Designing a minibinder for a Paramecium peptidase A1 domain-containing protein

Target sequence: MQKLLLITSLVVSIFAENTNYAYTNWNTVQGTLSTNSTLENYEQTIWLVYISIGVPAQDFTVQIDTGSNILWVPYTDCPRCDISTRYNPNGQEYFSPNGSTYYQAYGSGECSGYVATDMVSIQDTDINTTFAMMFATMEQGFAFPTVMDGIMGISNNQTFTNIFQAAFNAGQIPTELYGLILNQAPLPSTLIFGDIDPNLLNQIQWVIPNDIYRWKLFINAFTINGQDYSSLMGSVQSAILDSGTTELLVTQDLYNVLLKDYLIPSGCFMSGSIYCPCQPTADALAYLPNITVAFNVVNVTIPFFNLLQGYYVAATGDVCQVMMSYLSGAPFMVFGDPALLSIIPIFNKTANEIGIIGGVPNGIPNGDYPGNDEIDEAVG

Starting binder sequence: MDAREKFAYAVLERFKHRLEETEERVKRFSNKKGKREAYLEQIEKLKKQIEELEEFLAEKEREREEE

Modelled complex:
Amino acid sequence: MQKLLLITSLVVSIFAENTNYAYTNWNTVQGTLSTNSTLENYEQTIWLVYISIGVPAQDFTVQIDTGSNILWVPYTDCPRCDISTRYNPNGQEYFSPNGSTYYQAYGSGECSGYVATDMVSIQDTDINTTFAMMFATMEQGFAFPTVMDGIMGISNNQTFTNIFQAAFNAGQIPTELYGLILNQAPLPSTLIFGDIDPNLLNQIQWVIPNDIYRWKLFINAFTINGQDYSSLMGSVQSAILDSGTTELLVTQDLYNVLLKDYLIPSGCFMSGSIYCPCQPTADALAYLPNITVAFNVVNVTIPFFNLLQGYYVAATGDVCQVMMSYLSGAPFMVFGDPALLSIIPIFNKTANEIGIIGGVPNGIPNGDYPGNDEIDEAVG
Amino acid sequence: MDAREKFAYAVLERFKHRLEETEERVKRFSNKKGKREAYLEQIEKLKKQIEELEEFLAEKEREREEE
């Protein structure tokens, strides 16, 4: 496995003179939210929420993952766990095992363990409800086992009730609704839930998901700097919105065009990953790719600089990693965290809709699209 | 001040802010030795990155003053 030196994410507010150089900034939205929890942005790589499990409470830091739908943390007996934090069932008032086990695979990691219900709270909020989760007896392959204690899945999947569905069923929130405000540091990131701040209502473009198991959207068009590359999607004409994935994942044909026709001409190079000058020359600006995806009724643009992570200052020039790749054979693209910086996604499970703030209405009629009835595996 | 220097000041401000956040996380997880040590390690990495960046900017200021 190739090890990369991770450096802190790029802040370019001084140079935000044009769309090709600017990153997305959600600061004004955060001042109006009514129900929320702070997310820890760890290394601009994963977003974490602080929870407590049980009565008496045991504290955990878990990754928020719109690409899966199970909460898990390591069990007290987990000899095959890299994570050191453990849930101890002794003395717990609500711990209720059901005798079954479960296995969950992720793109880079896996876990398995006992299924049980317990009381779960999101720290510093009114969310405090019971639902079924997994207490892992094995987990491996996760990138940050010293800071991440588990994963809290909040996809559209119905295999497990997630925390917001449980809170809604318990009457603690009026709508089974949640959203993510993901920012680059130093701006805070926020998990919103339960209700929509009235100041946001008319900024939301609502899109019908083309799946009842993942937060997946059909893609009508894929353009790069205004040029149409939709044919290079081939049979892969959808994306999932997946906070558990660290990259934008496109089709191989789109990746090859982005690399050959846009990134290399702008001065980028391959060294395991794609690296670019952090500050493009004036000549390079013409080649920097802004990606626009038509999700049904709304166009979402990913400014190039939302894809950049890492920063190293050197006498020869600064380099930043481009957080984009591809998956061979995958049935959908993945809007991972760098792409999610470009929008505020709001997931309304009651209405089965995805709200998008930060997109542009495009006049295409909203509707269901083919391919919606299959269960897809989490990619994140 | 040129564009690269302005960019470097923006990155320096980001690193300093993340250092402050990480110091708060050390306090938050003071009873969790593994997490505390992971964040202390990150603090040392950030301090080194800040020092390198401040050295770069100091050299650029000296060059500007000599012109």
């Amino acid at each position: 496995m190739q090890k990369l030196l991770l450096i802190t994410s790029l802040v370019v507010s001084i140079f935000a003179e044009n769309t090709n150089y600017a990153y997305t900034n959600w600061n004004t939205v955060q001042g109006t939210l009514s129900t929320n929890s702070t997310l820890e942005n760890y290394e601009q790589t994963i977003w974490l929420v602080y929870i407590s499990i049980g009565v008496p409470a045991q504290d955990f830091t878990v990754q928020i993952d719109t690409g899966s739908n199970i909460l898990w943390v390591p069990y007290t007996d987990c000899p095959r766990c890299d994570i050191s934090t453990r849930y101890n069932p002794n003395g717990q008032e609500y711990f209720s095992p059901n005798g079954s086990t479960y296995y969950q695979a992720y793109g880079s990691g896996e876990c398995s363990g006992y299924v049980a219900t317990d009381m779960v709270s999101i720290q510093d909020t009114d969310i405090n409800t019971t639902f079924a989760m997994m207490f892992a007896t094995m987990e491996q392959g996760f990138a940050f086992p010293t800071v991440m204690d588990g994963i809290m899945g909040i996809s559209n999947n119905q295999t497990f009730t997630n925390i917001f569905q449980a809170a809604f069923n318990a009457g603690q929130i009026p709508t089974e609704l949640y959203g993510l405000i993901l920012n680059q540091a130093p701006l805070p990131s926020t998990l919103i839930f339960g209700d929509i701040d009235p100041n946001l209502l008319n900024q939301i473009q609502w899109v019908i998901p083309n799946d009842i198991y993942r937060w997946k959207l059909f893609i009508n068009a894929f353009t790069i700097n205004g040029q149409d590359y939709s044919s290079l999607m081939g049979s892969v004409q959808s994306a999932i919105l997946d906070s558990g994935t660290t990259e934008l994942l496109v089709t191989q044909d789109l990746y090859n065009v982005l690399l050959k026709d846009y990134l290399i001409p702008s001065g980028c190079f391959m060294s395991g990953s794609i690296y670019c000058p952090c500050q493009p020359t004036a000549d390079a600006l013409a080649y920097l790719p802004n990606i626009t995806v038509a999700f049904n009724v709304v166009n979402v643009t990913i400014p190039f600089f939302n894809l950049l992570q890492g920063y190293y200052v050197a006498a020869t020039g600064d380099v930043c990693q481009v957080m984009m790749s591809y998956l061979s054979g995958a049935p959908f693209m993945v809007f991972g965290d760098p792409a999610l910086l470009s929008i505020i996604p709001i997931f309304n499970k009651t209405a089965n809709e995805i709200g998008i703030i930060g997109g542009v209405p495009n006049g295409i009629p909203n509707g269901d699209y083919p391919g919606n009835d299959e269960i897809d595996e989490a990619v994140g | 001040m040129d564009a690269r220097e302005k960019f470097a000041y923006a990155v320096l401000e980001r690193f300093k802010h993340r250092l402050e956040e990480t110091e708060e996380r050390v306090k938050r997880f003071s009873n969790k030795k593994g997490k505390r040590e992971a964040y202390l390690e990150q603090i040392e990495k950030l301090k080194k990155q800040i020092e390198e960046l401040e050295e770069f900017l100091a050299e650029k200021e000296r060059e500007r003053e000599e012109e």

Every structure and binding outcome here is a computed prediction, not a measurement.

1. Problem: With proline in place of Ala3 and glutamine in place of Arg14, is the binder predicted to improve on the starting design?

Solution: No, it is a predicted step backward. Both positions lie in the first helix. Ala3 rests against the target's Phe15 and makes a backbone hydrogen bond to its Gln279, while Arg14 hydrogen-bonds to target Gln44 and touches Ala185. The mutant has no reliable bound arrangement. Proline may distort the helix, but the changes cannot be judged separately here. The starting design remains the current lead.

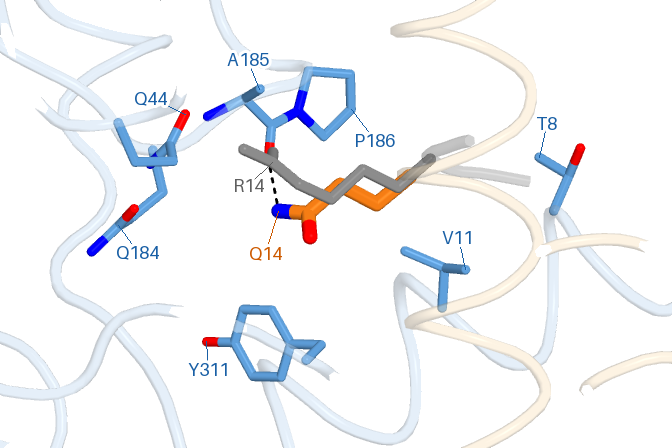
Glutamine in place of Arg14 near target Gln44 and Ala185, with the old side chain gray, the new one orange and target residues blue. Here and below, any dashes link polar atoms that lie close in one sampled model; the text counts only contacts that most of the models share.

2. Problem: Do valine in place of Ala10 and tyrosine in place of His17 weaken predicted binding?

Solution: No, predicted binding is stronger. In the first helix, Ala10 only grazes the target, whereas the larger valine reaches its Tyr23. His17 lies against target Pro186, and tyrosine covers Ala185 as well. Binder Glu13 also meets that proline. Burying more nonpolar surface plausibly helps, though neither change is isolated. Both enter the current lead.

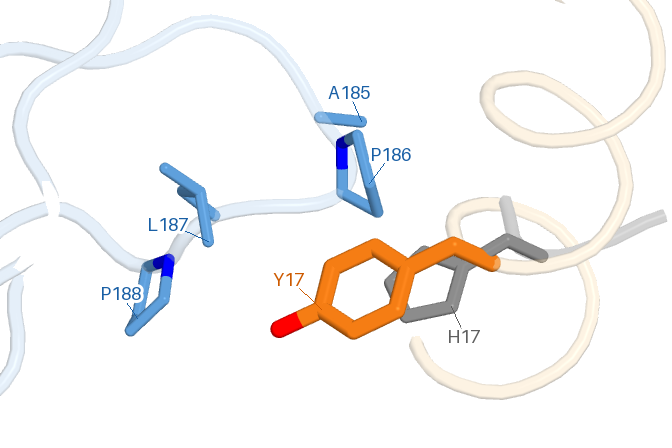
Tyrosine in place of His17, beside target Ala185 and Pro186.

3. Problem: What is the expected effect of asparagine in place of Glu52?

Solution: Essentially none is expected. Glu52, in the second helix, has no lasting contact, and asparagine merely brushes target Val313. Elsewhere, binder Phe7 gains target Ile14 and binder Lys45 pairs with target Glu43, while binder Lys35 loses target Val147. The position seems peripheral, and the change is dropped.

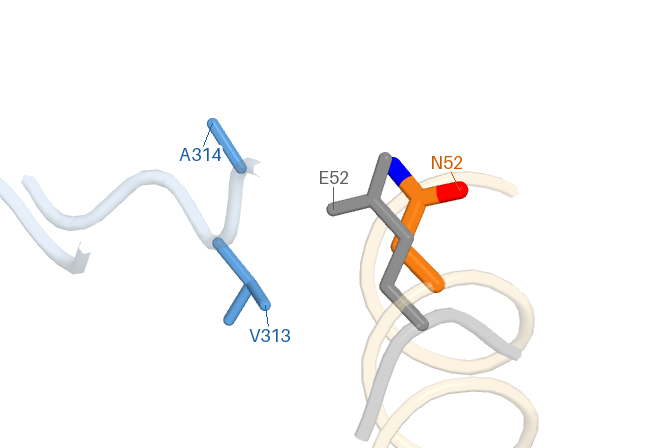
Asparagine in place of Glu52, near target Val313 and Ala314.

4. Problem: Which is predicted to bind more strongly, the current lead or a mutant with isoleucine in place of Phe7 and tryptophan in place of Arg18?

Solution: The current lead, by a wide predicted margin. In the first helix, Phe7 lies against target Gln279 and Tyr311, while Arg18 skims target Gln44 and Ala185. The mutant cannot be placed with confidence. Losing the flat ring or crowding in a bulky one could be responsible, and neither change is kept.

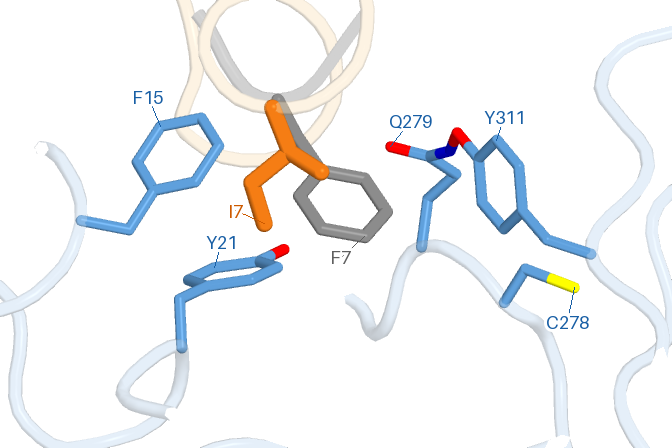
Isoleucine in place of Phe7, overlaid on the lead's pose near target Gln279 and Tyr311.

5. Problem: With lysine in place of Arg25 and leucine in place of Lys35, is predicted binding increased, decreased or unchanged?

Solution: Greatly decreased, in the prediction. Arg25, in the first helix, forms a salt bridge with target Glu40. Lys35, in the second, hydrogen-bonds to target Thr61, lies along Val147 and pairs with Asp149. No dependable complex emerges for the mutant. Lysine preserves the charge at 25, whereas leucine can make neither polar interaction at 35, so it is the likelier culprit. Both changes are discarded.

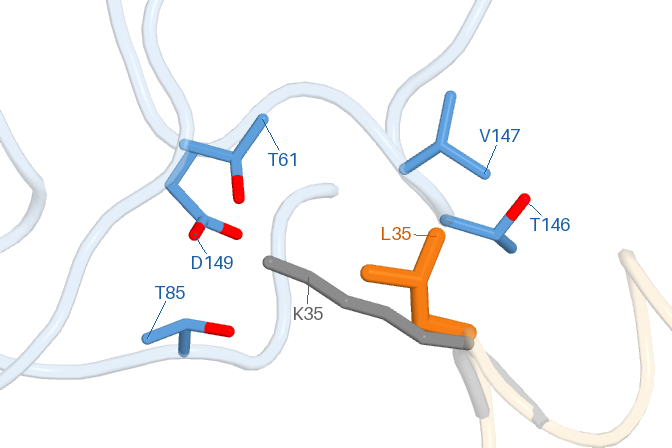
Leucine in place of Lys35, overlaid on the lead's pose near target Thr61, Val147 and Asp149.

6. Problem: What binding outcome is expected from glutamine in place of Arg14 and arginine in place of Lys45?

Solution: Binding is likely improved over the current lead. Glutamine retains Arg14's packing and backbone hydrogen bond at target Ala185, and trades a hydrogen bond to target Gln184 for one to Tyr23. In the second helix, Lys45 hardly reaches target Glu43, but the longer arginine forms a salt bridge with it, as binder Arg18 now does too. Binder Phe7 gains target Ile14, while binder Val11 leaves target Tyr311. Credit cannot be divided, but glutamine is evidently tolerated here, casting suspicion on the first mutant's proline. Both changes are adopted.

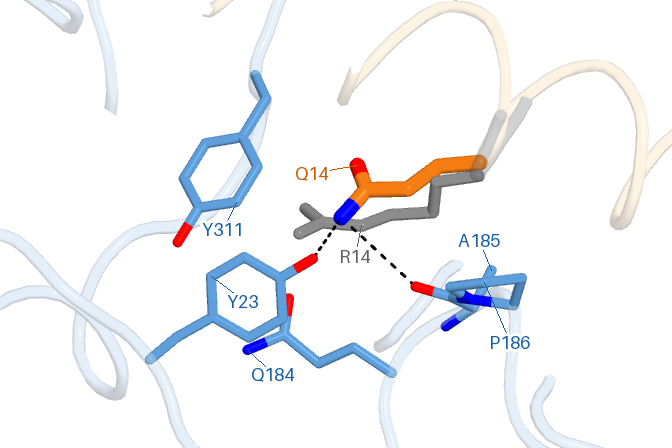
Glutamine in place of Arg14, among target Tyr23, Gln184 and Ala185.

7. Problem: Is a mutant with leucine in place of Arg4 and threonine in place of Lys35 predicted to improve on the current lead?

Solution: No, it is a large predicted step backward. Arg4, early in the first helix, touches target Gln279 and hydrogen-bonds to the backbone of Val313, a bond leucine's side chain cannot make. Threonine is uncharged and probably too short to replace Lys35 between target Thr61 and Asp149. The mutant's placement is uncertain, either change may contribute, and the current lead stands.

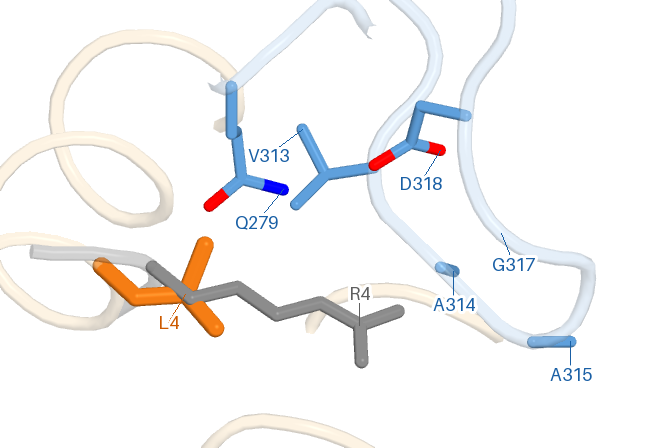
Leucine in place of Arg4, overlaid on the lead's pose near target Gln279 and Val313.

8. Problem: Does isoleucine in place of Lys35 make this a weaker binder in the prediction?

Solution: Yes, it is predicted to be much weaker. This change alone leaves no trustworthy bound structure. Isoleucine might suit target Val147, but offers nothing to Thr61 or Asp149. Together with the leucine and threonine mutants, this suggests the site needs a long, positively charged side chain. Lys35 stays.

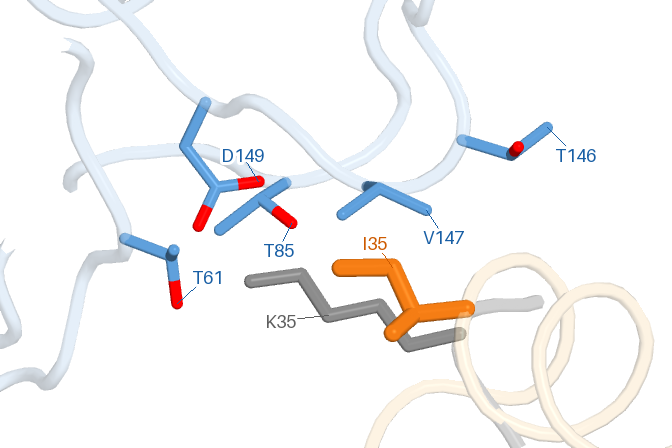
Isoleucine in place of Lys35, overlaid on the lead's pose near target Thr61, Val147 and Asp149.

9. Problem: What is the expected effect of phenylalanine in place of Tyr39 and isoleucine in place of Gln49?

Solution: They are expected to diminish binding sharply. In the second helix, Tyr39 hydrogen-bonds to target Glu40 and nestles against it, Tyr42 and Val147, while Gln49 only brushes target Tyr312. The mutant finds no convincing fit. Phenylalanine lacks the hydrogen-bonding hydroxyl, a plausible cause, although isoleucine may contribute. Neither is retained.

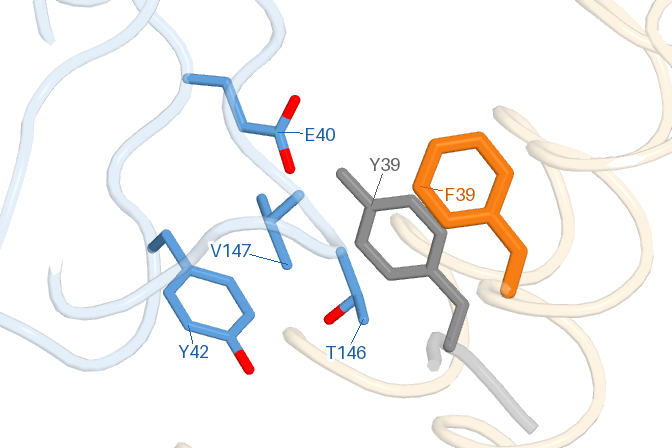
Phenylalanine in place of Tyr39, near target Glu40, Tyr42 and Val147.

10. Problem: Which is predicted to bind more strongly, the current lead or a mutant with glutamine in place of Val11?

Solution: The mutant appears stronger in the prediction. Val11, in the first helix, no longer holds a steady contact. Glutamine reaches target Tyr311, and the binder's own Phe15, a turn along, settles against the same ring. The extra length probably closes a gap. This mutant becomes the current lead.

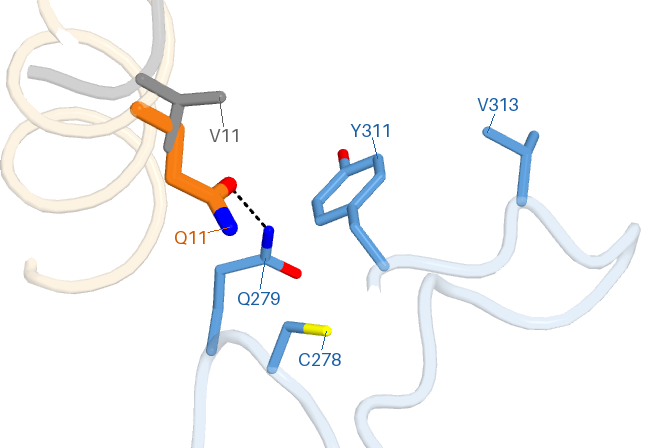
Glutamine in place of Val11, near target Gln279 and Tyr311.

11. Problem: With arginine in place of both Lys32 and Lys35, is predicted binding increased, decreased or unchanged?

Solution: Predicted binding is decreased. Lys32, in the loop between the helices, barely meets target Asp59, whereas arginine hydrogen-bonds to target Thr85 and pairs with Asp149. Arg35 keeps the lysine's interactions and adds a hydrogen bond to the backbone of target Val147. These richer contacts do not explain the decline. Both lysines remain.

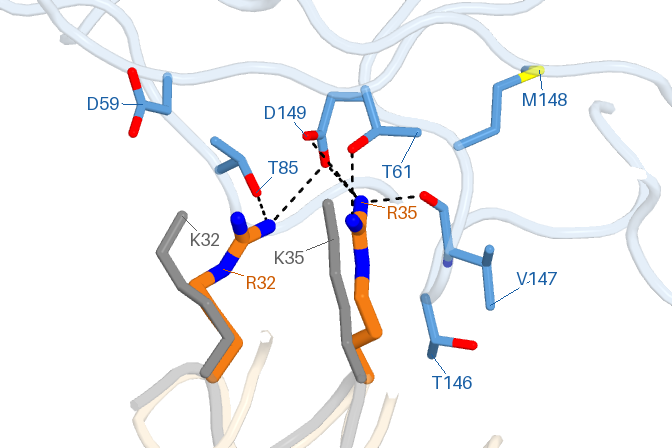
Arginines in place of Lys32 and Lys35, near target Thr61, Thr85, Val147 and Asp149.

12. Problem: What binding outcome is expected from glutamine in place of Arg4 and serine in place of Gln42?

Solution: Binding is likely improved. Arg4 by now only skirts the target, while glutamine hydrogen-bonds to the backbone of target Gln279 and touches Thr281. In the second helix, serine turns Gln42's simple contact with target Glu43 into a hydrogen bond. Binder Ala3, Lys6 and Phe7 gain target Ala282, Phe15 and Pro280 respectively, while binder Phe7, Gln11 and Glu13 lose target Cys278, Tyr311 and Pro186. The shorter polar side chains may let the helices reseat. Both are carried forward, with neither individually credited.

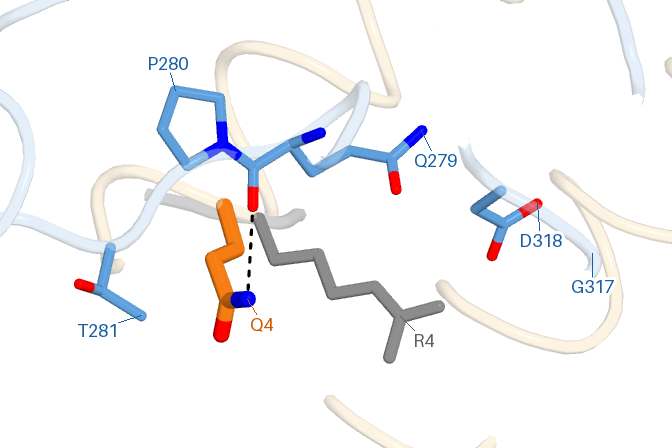
Glutamine in place of Arg4, beside target Gln279 and Thr281.

13. Problem: Are tryptophan in place of Ala3 and valine in place of Phe7 predicted to improve on the current lead?

Solution: No, predicted binding is roughly equal. Ala3 touches only target Ala282, whereas tryptophan also spreads over target Phe15, Tyr21, Thr281, Leu285 and Phe305 and hydrogen-bonds to the backbone of Pro280. Valine keeps Phe7's contacts with target Ile14, Gln279 and Phe305 but loses Pro280 and Leu285. Target Gln279 also swaps its packing against binder Gln11 for Phe56. Gains and losses may cancel, and the current lead is unchanged.

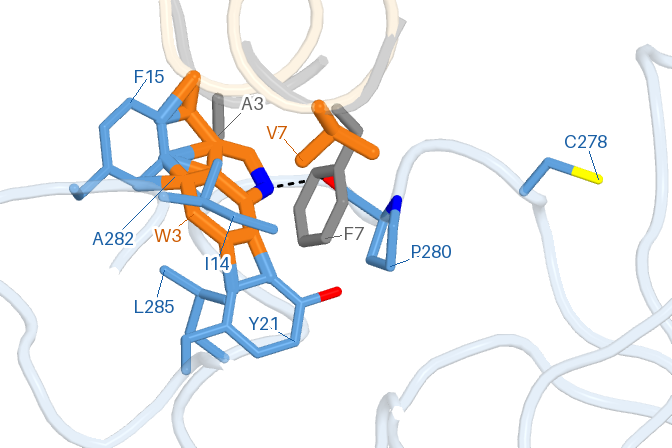
Tryptophan in place of Ala3 and valine in place of Phe7, near target Ile14, Phe15, Pro280 and Leu285.

The best design overall is mutant 12, predicted to bind far better than the starting design: MDAQEKFAYVQLEQFKYRLEETEERVKRFSNKKGKREAYLESIERLKKQIEELEEFLAEKEREREEE

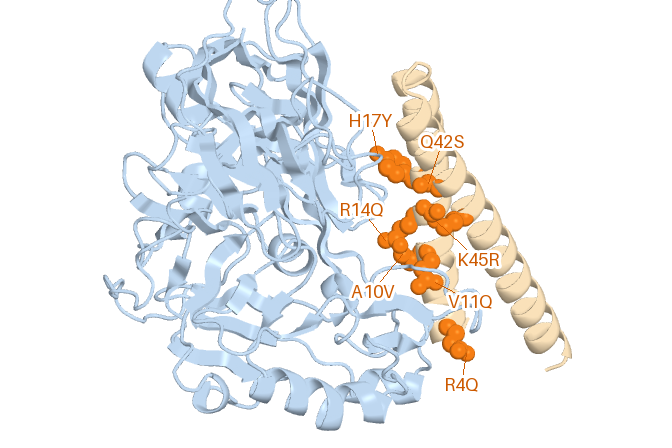
The final complex, with the target pale blue, the binder pale orange and side chains differing from the start as orange spheres.

The predictions favor a binder that keeps Lys35 against target Thr61, Val147 and Asp149, and Arg25 and Tyr39 against target Glu40. The target's acidic Glu43 suits positive charges and hydrogen-bond donors, supplied by binder Arg18, Arg45 and Ser42. Binder Arg28 and Phe29 rest on target Tyr50 but are never varied.

Along the first helix, the favored design puts Phe7 in the nonpolar patch of target Ile14, Leu285 and Phe305, Val10 against target Tyr23, and Tyr17 over target Ala185 and Pro186. Glutamines at binder positions 4, 11 and 14 hydrogen-bond to the target's backbone.

The clearest thing to avoid is an uncharged replacement for Lys35. Proline at 3, paired arginines at 32 and 35, losing Tyr39's hydroxyl, and shrinking Phe7 without adding bulk nearby also look unfavorable, though each is tested only in combination. Extra contacts alone do not guarantee better predicted binding.